Designing a minibinder against Salmonella pathogenicity island 2 protein C

The starting design is an 82-residue minibinder that lays its first helix and two strands over a helix of the target, Salmonella pathogenicity island 2 protein C.

Target: MSEEGFMLAVLKGIPLIQDIRAEGNSRSWIMTIDGHPARGEIFSEAFSISLFLNDLESLPKPCLAYVTLLLAAHPDVHDYAIQLTADGGWLNGYYTTSSSSELIAIEIEKHLALTCILKNVIRNHHKLYSGGV

Starting design: GLELDIEFIPPKEFRPIKDEKRRIELKRRLRELIDRFFEAFNEENAEEAFALLEEIKEVLEEIRELGRMPFQFRLELREKNN

Predicted structure:
């Protein structure tokens, strides 16, 4: 089974993931995760899932830097990062192809929870770097 | 005053995480540096802000060396006329 076929089979086994379809080439697809717009991309031994955030381009640059640095300082061993595209801001998470569907589903729940937290932080951007004053 | 800018650079490859305990320690230090940096930045203390940003860059590089940071970004701090 190809890496693409294996990964799609894993994702289709996760109830939160719906409406999986290709976007352009065979290494990219779009889907919905618990009602959130999402995208995926395959790499050699990993794949990424991107969950849609609010319009990050409206944030002042110091606020965006603050949020990005807080993500880098997050103690979670799984790396998450902000990506800006023409369609808006996304929270990228990276997954290994060696994980079971069950483990991937657990990690997706964490990814989704973080996305929701960040949406709230972004919504309150006027307090992002005031430091409790 | 001070201007802070950020540019995102897409990742090109992924590498396994090494030495999780060291990475967690560095991330905790980074968190402390972030607080001090933004305090200096908001107070327009240029000397302190530049020095702290250099420490942040060093810690970020060390974190990347212990495991991939799949997302890359560049920070630029500039001093500007009022």
């Amino acid at each position: 089974m190809s890496e693409e076929g294996f990964m799609l089979a894993v994702l289709k086994g996760i109830p939160l993931i719906q409406d999986i379809r290709a976007e352009g080439n065979s290494r990219s697809w779009i889907m919905t995760i618990d009602g959130h717009p999402a995208r995926g991309e395959i790499f050699s031994e990993a794949f990424s899932i991107s969950l849609f955030l609010n319009d990050l381009e409206s944030l002042p640059k110091p606020c965006l830097a603050y949020v990005t640095l807080l993500l880098a300082a997050h103690p979670d061993v799984h790396d998450y990062a902000i990506q800006l595209t023409a369609d808006g801001g996304w929270l990228n998470g990276y997954y290994t192809t060696s994980s079971s569907s069950e483990l991937i589903a657990i990690e997706i729940e964490k990814h989704l929870a973080l996305t929701c937290i960040l949406k709230n932080v972004i919504r309150n951007h006027h307090k992002l770097y005031s430091g409790g004053v | 005053g001070l201007e802070l800018d950020i540019e995102f650079i897409p990742p090109k490859e992924f590498r396994p995480i090494k030495d999780e305990k060291r990475r967690i320690e560095l991330k905790r230090r980074l968190r402390e540096l972030i607080d001090r940096f933004f305090e200096a930045f908001n107070e327009e203390n240029a000397e302190e802000a530049f020095a702290l940003l250099e420490e942040i860059k060093e810690v970020l590089e060390e974190i990347r060396e212990l495991g991939r940071m799949p997302f890359q970004f560049r920070l630029e701090l500039r001093e500007k006329n009022n």

The binder's Leu4, Ile6, Phe8, Ile34, Phe38 and Phe73 cover the largely nonpolar stretch from target Pro62 to Ala72, and its Arg23 forms a salt bridge with target Asp79. All structures and binding changes here are computed, not measured. Substitutions are always in the binder, and each mutant is built on the best design so far, the working design.

1. Ile24 to Met, Phe38 to Met and Met69 to Tyr come first. Ile24 grazes target Pro75, Phe38 rests on target Tyr66 and Leu69, and Met69 meets target Ala72. Placed in the working design, they leave predicted binding about where it was. Met24 settles against Pro75, Met38 keeps only Tyr66, and Tyr69 finds no steady partner, so small gains and losses may cancel.

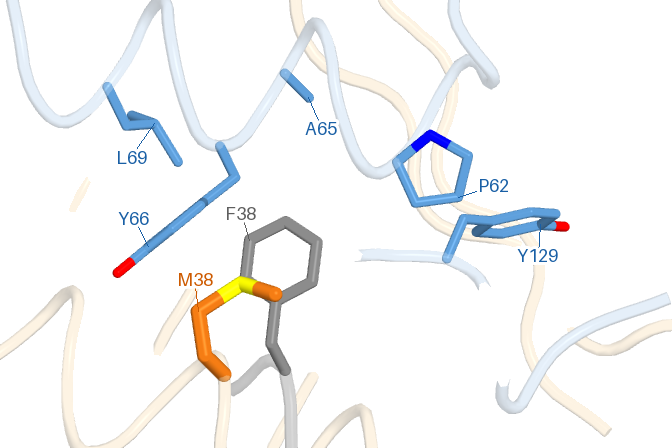
Phe38 to Met near target Tyr66 and Leu69, with the old side chain gray, the new one orange and target residues blue. The close-ups each come from a single predicted structure, whose polar contacts are dashed; some don't hold up in repeat predictions, and the text doesn't count them.

2. Phe8, against target Leu64, Thr68, Ile82 and Leu84, goes to Tyr. Phe14, on target Tyr94, goes to Ile, and Phe38 to Trp. This mutant is expected to roughly equal the working design. Tyr8 adds a hydrogen bond to Thr68, Ile14 keeps Tyr94, and Trp38 trades target Leu69 for Pro62 and Leu128, bonding to the latter's backbone. The extra hydrogen bonds bring no evident gain.

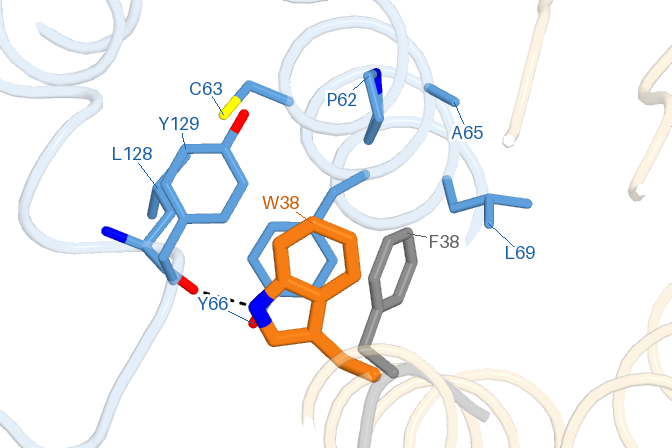
Phe38 to Trp beside target Pro62, Tyr66 and Leu128.

3. Next are Leu4 to Phe, Ile34 to Val and Phe38 to Ile. Leu4 touches target Pro62 and Ala65, while the other two share target Tyr66 and Leu69, with Ile34 also reaching Leu70. The predicted hold is much weaker. Phe4 keeps only Ala65, Val34 only Leu69, and Ile38 only Tyr66. Thinner nonpolar coverage of the target helix is the likely cause.

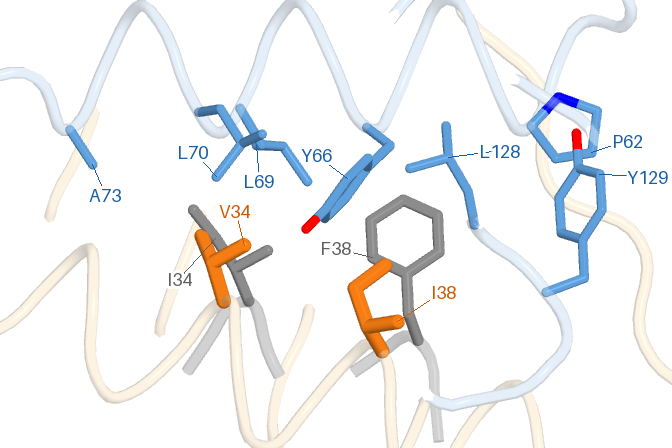
Phe38 to Ile and Ile34 to Val opposite target Tyr66, Leu69 and Leu70.

4. Phe8 to Ile and Phe14 to Pro replace the rings on the target's Leu64 patch and Tyr94, respectively. They shift predicted binding favorably, and this becomes the working design. Ile8 retains target Leu64, Ile82 and Leu84. Pro14 keeps Tyr94, and both it and binder Glu13 reach target Phe43. Proline may steady the loop, or Ile may fit more easily, but neither is tested alone.

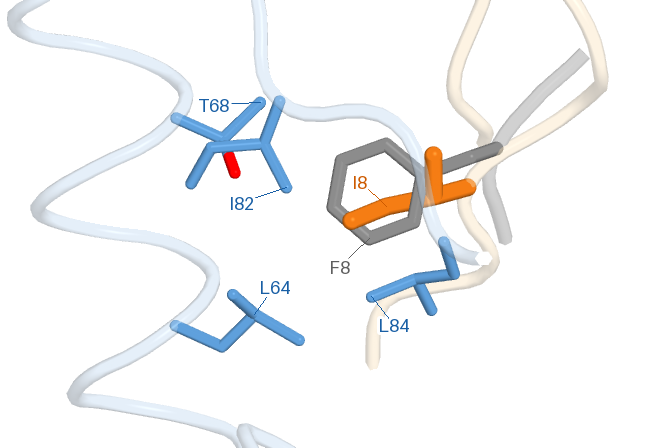
Phe8 to Ile among target Leu64, Thr68, Ile82 and Leu84.

5. Arg23, paired with target Asp79, goes to Glu, and Leu30, on target Ala72 and Ala73, goes to Arg. The mutant is expected to fall far short of the working design. Glu23 loses the salt bridge, and Arg30 bonds to the Ala72 backbone but leaves Ala73. An acid near Asp79 and a charge over the alanines could both be costly.

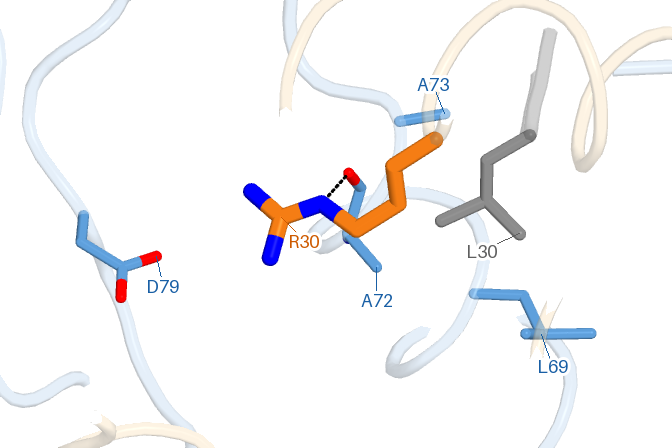
Leu30 to Arg beside target Ala72 and Ala73.

6. Leu4 to Met changes the residue on target Pro62 and Ala65, and Ile17 to Trp changes one that just brushes target Val77. The modelled hold is essentially unchanged. Met4 keeps both partners, as suits a flexible stand-in for leucine. Trp17 hydrogen-bonds to target Asp79 and binder Asp5 pairs with target Lys61, without apparent net benefit.

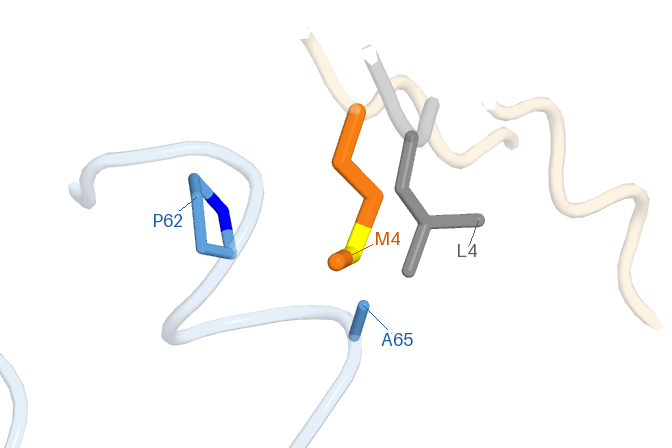
Leu4 to Met against target Pro62 and Ala65.

7. Here we have Leu4 to Tyr, Arg23 to His and Leu60 to Arg. Leu4 covers target Pro62 and Ala65, Arg23 pairs with target Asp79, and Leu60 skims target Leu69 and Ala72. Predicted binding shifts sharply for the worse. Tyr4 keeps its contacts, but His23 forms no salt bridge, Arg60 has no steady partner, and binder Ile34 slips off target Tyr66 and Leu70. As in mutant 5, the lost charge pair is a suspect.

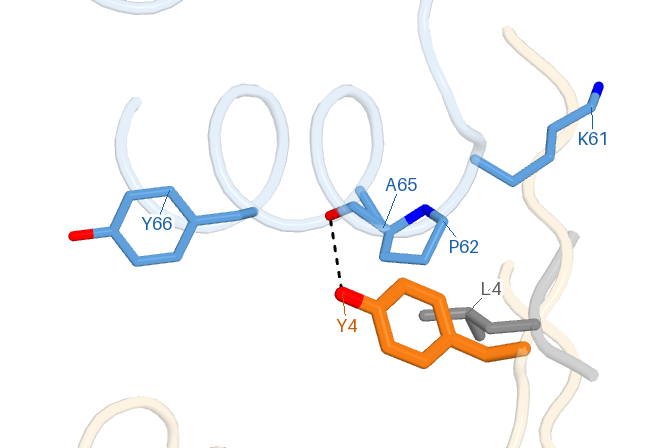
Leu4 to Tyr near target Pro62 and Ala65.

8. Asn45 to Asp and Glu62 to Gln, both free of steady target contact, accompany Phe71 to Gln, whose ring now sits on target Ala72 and Ala81. The mutant is expected to about match the working design. Gln71 lies along target Thr68, Ala81 and Ile82 and hydrogen-bonds to the Ile82 backbone. An amide suits a strand's exposed backbone, which may make up for the ring.

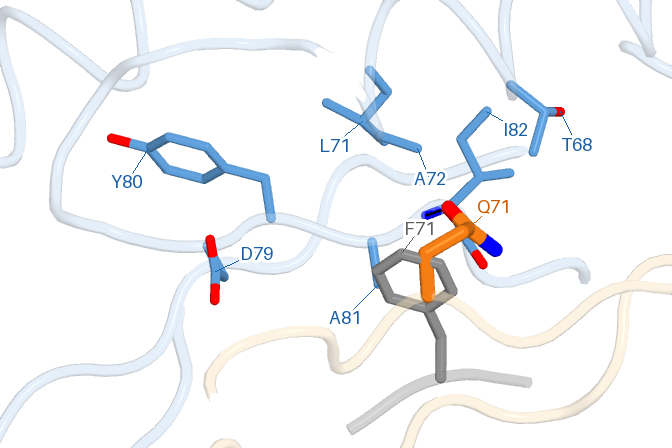
Phe71 to Gln near target Thr68, Ala81 and Ile82.

9. Arg31, on target Leu70 and Ala73, goes to Met. Pro70, on target Asp79 and Tyr94, goes to Leu, and Phe71, on target Ala72 and Ala81, to Met. The predicted hold is far weaker. The mutant cannot be placed reliably, so contacts offer no explanation, though losing proline might loosen the loop.

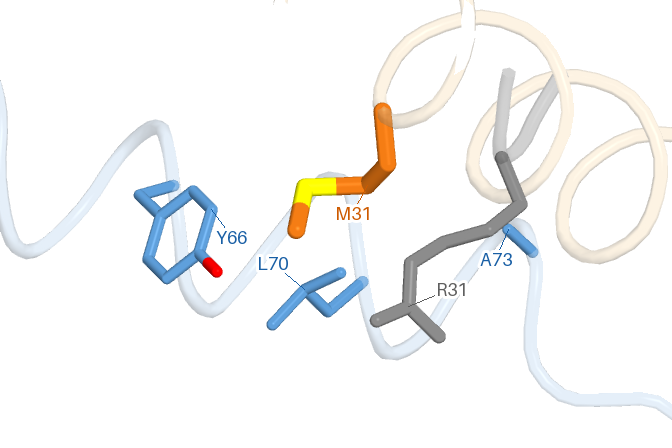
Arg31 to Met near target Leu70 and Ala73, with the mutant laid onto the earlier design's pose.

10. Pro11 to Asp, Phe38 to Arg and Arg68 to Glu alter residues that meet target Gln83, the Tyr66 and Leu69 pair, and Asp79, respectively. Together they shift predicted binding very unfavorably. Again no trustworthy pose emerges. Plausibly, Arg38 brings charge to a greasy patch, while Glu68 turns a salt bridge with Asp79 into repulsion.

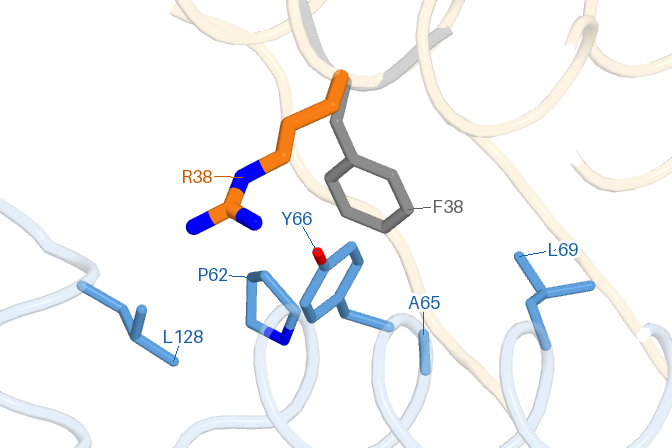
Phe38 to Arg near target Tyr66 and Leu69, with the mutant overlaid on the earlier design's pose.

11. This mutant takes Arg31 to Phe, Phe71 to Trp and Phe73 to Thr. Arg31 touches target Leu70 and Ala73, Phe71 target Ala72 and Ala81, and Phe73 target Thr68, Leu69 and Ala72. It is expected to fall short of the working design. Phe31 and Trp71 keep the old partners, and Trp71 adds a bond to the target's Tyr80 backbone. Thr73 reaches only Thr68, making the missing ring the likeliest cost.

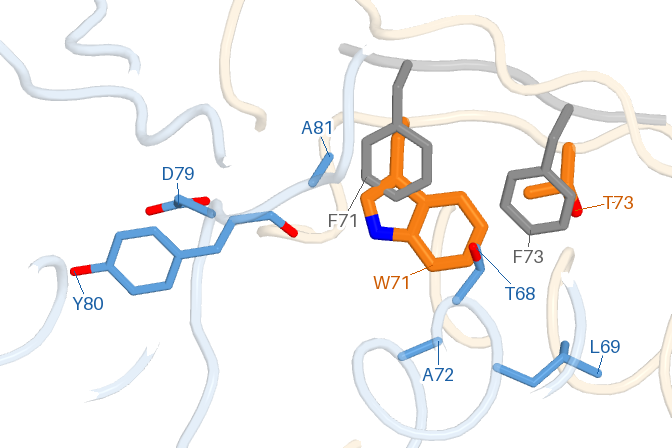
Phe71 to Trp and Phe73 to Thr around target Thr68, Leu69, Ala72 and Ala81.

12. Ile17, only lightly on target Val77, goes to Leu, and Phe71, on target Ala72 and Ala81, to Tyr. The computed hold stays about the same. Leu17 makes no steady contact, and Tyr71 gives up Ala81 but bonds to the Ala72 backbone, apparently an even trade.

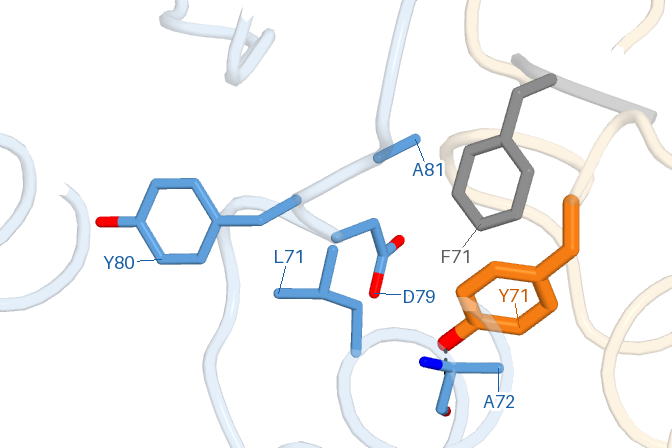
Phe71 to Tyr near target Ala72 and Ala81.

13. Glu20 to Pro and Asn42 to Phe join a second try of Phe71 to Gln. Glu20 grazes target Val77, Asn42 has no steady partner, and Phe71 meets target Ala72 and Ala81. Predicted binding shifts favorably, so all three enter the working design. Phe42 reaches target Leu128 and Tyr129, Gln71 again bonds to the target's Ile82 backbone, and Pro20 remains marginal. Since mutant 8 had Gln71 without a gain, the new aromatic patch is an attractive explanation, though Pro20 may help by shaping the helix start.

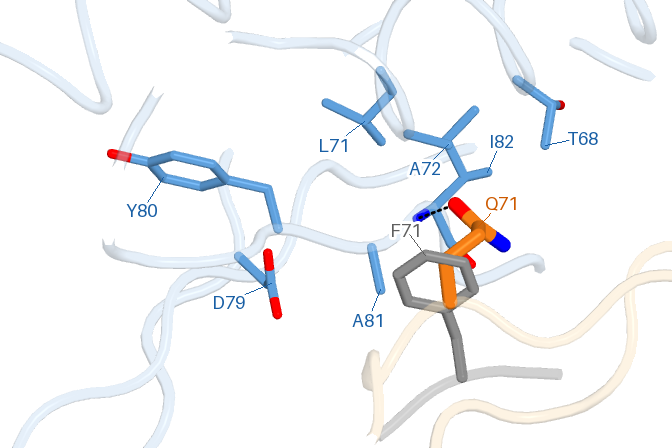
Phe71 to Gln alongside target Thr68, Ala81 and Ile82.

14. Ile6, on target Leu64, Ala65 and Thr68, goes to Leu. Lys27, which bonds to the target backbone at His74 and Asp76 and pairs with Asp79, goes to Tyr. The mutant is expected to trail the working design badly. Leu6 loses Thr68, and Tyr27 merely leans on target Ala72 and Ala73. A ring probably cannot replace lysine's charged amine in this acidic loop.

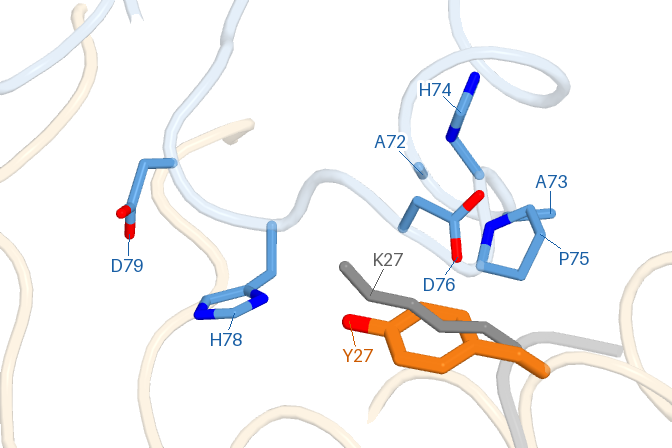
Lys27 to Tyr by target Ala73, His74, Asp76 and Asp79.

15. Ile6 to Thr, Arg31 to Asn and Leu75 to Val shorten residues touching the target's Leu64 patch, Leu70 and Leu69, respectively. The predicted hold is weaker. Thr6 and Asn31 bond to the target backbone at Lys61 and Ala73, but Thr6 loses target Thr68, Asn31 loses Leu70, and Val75 no longer reaches Leu69. The polar gains seem not to repay the lost packing.

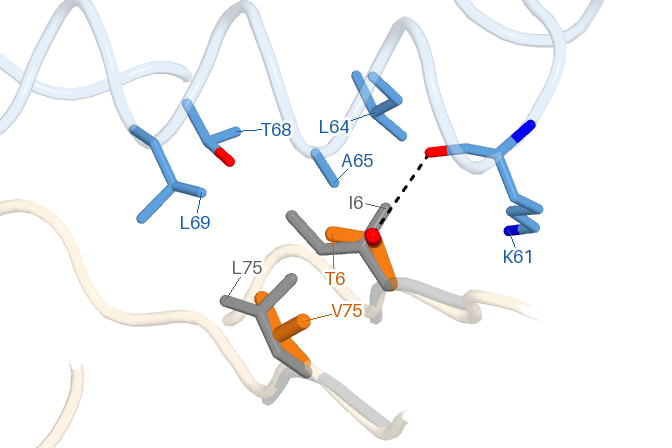
Ile6 to Thr and Leu75 to Val near target Lys61, Leu64, Thr68 and Leu69.

16. Ile6, on target Leu64, Ala65 and Thr68, goes to Asn. Ile34, on target Tyr66 and Leu69, goes to Tyr, and Gln71, bonded to target Ile82, returns to Phe. Predicted binding shifts strongly downward. Asn6 hydrogen-bonds to Thr68 and the Leu64 backbone, Tyr34 spreads onto target Leu70 and Ala73, and Phe71 keeps only target Ala81. Burying a polar amide or crowding position 34 could be responsible, but the contacts do not settle it.

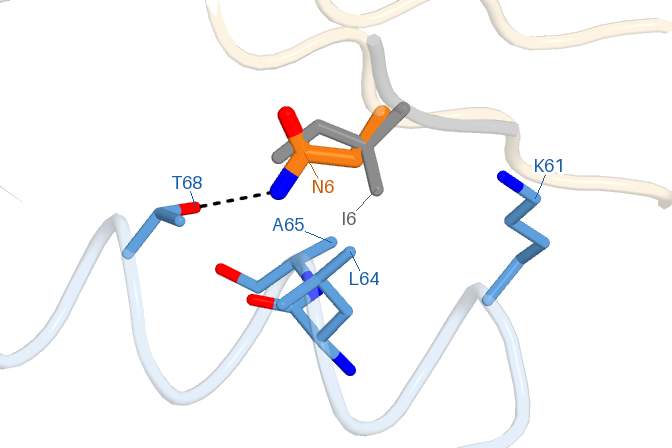
Ile6 to Asn among target Leu64, Ala65 and Thr68.

The best design overall is mutant 13, carrying Phe8 to Ile, Phe14 to Pro, Glu20 to Pro, Asn42 to Phe and Phe71 to Gln. It is predicted to bind far better than the start, with a confidently modelled interface.

Final design: GLELDIEIIPPKEPRPIKDPKRRIELKRRLRELIDRFFEAFFEENAEEAFALLEEIKEVLEEIRELGRMPQQFRLELREKNN

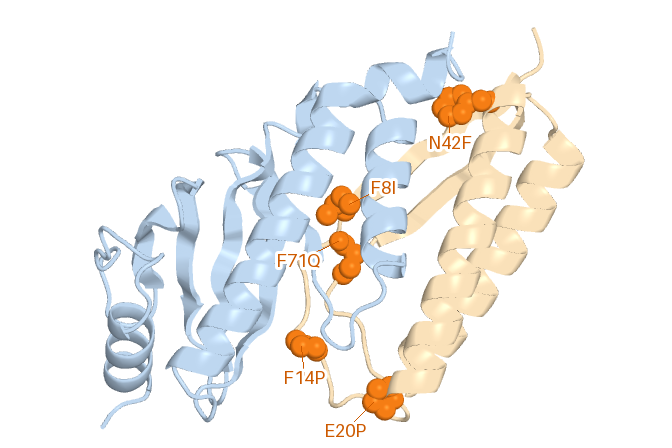
The final complex, with the target pale blue, the binder pale orange and side chains that differ from the start as orange spheres.

Because substitutions came in groups, single-position lessons are inferences. The predictions favor nonpolar coverage of the target helix from Pro62 to Ala73: Leu or Met at binder position 4, Ile at 6, 8 and 34, Leu at 30 and 75, Phe at 73, and Phe, Met or Trp at 38. They also favor Pro14 by target Tyr94 and Phe42 on target Leu128 and Tyr129. The target's acidic loop around Asp79 seems to want the binder's positive Arg23 and Lys27, while position 71 accepts either a ring or a Gln that bonds to the target backbone. The predictions argue against acids facing Asp79, charges on the nonpolar patch, and trading close packing for small polar side chains, even ones that add hydrogen bonds.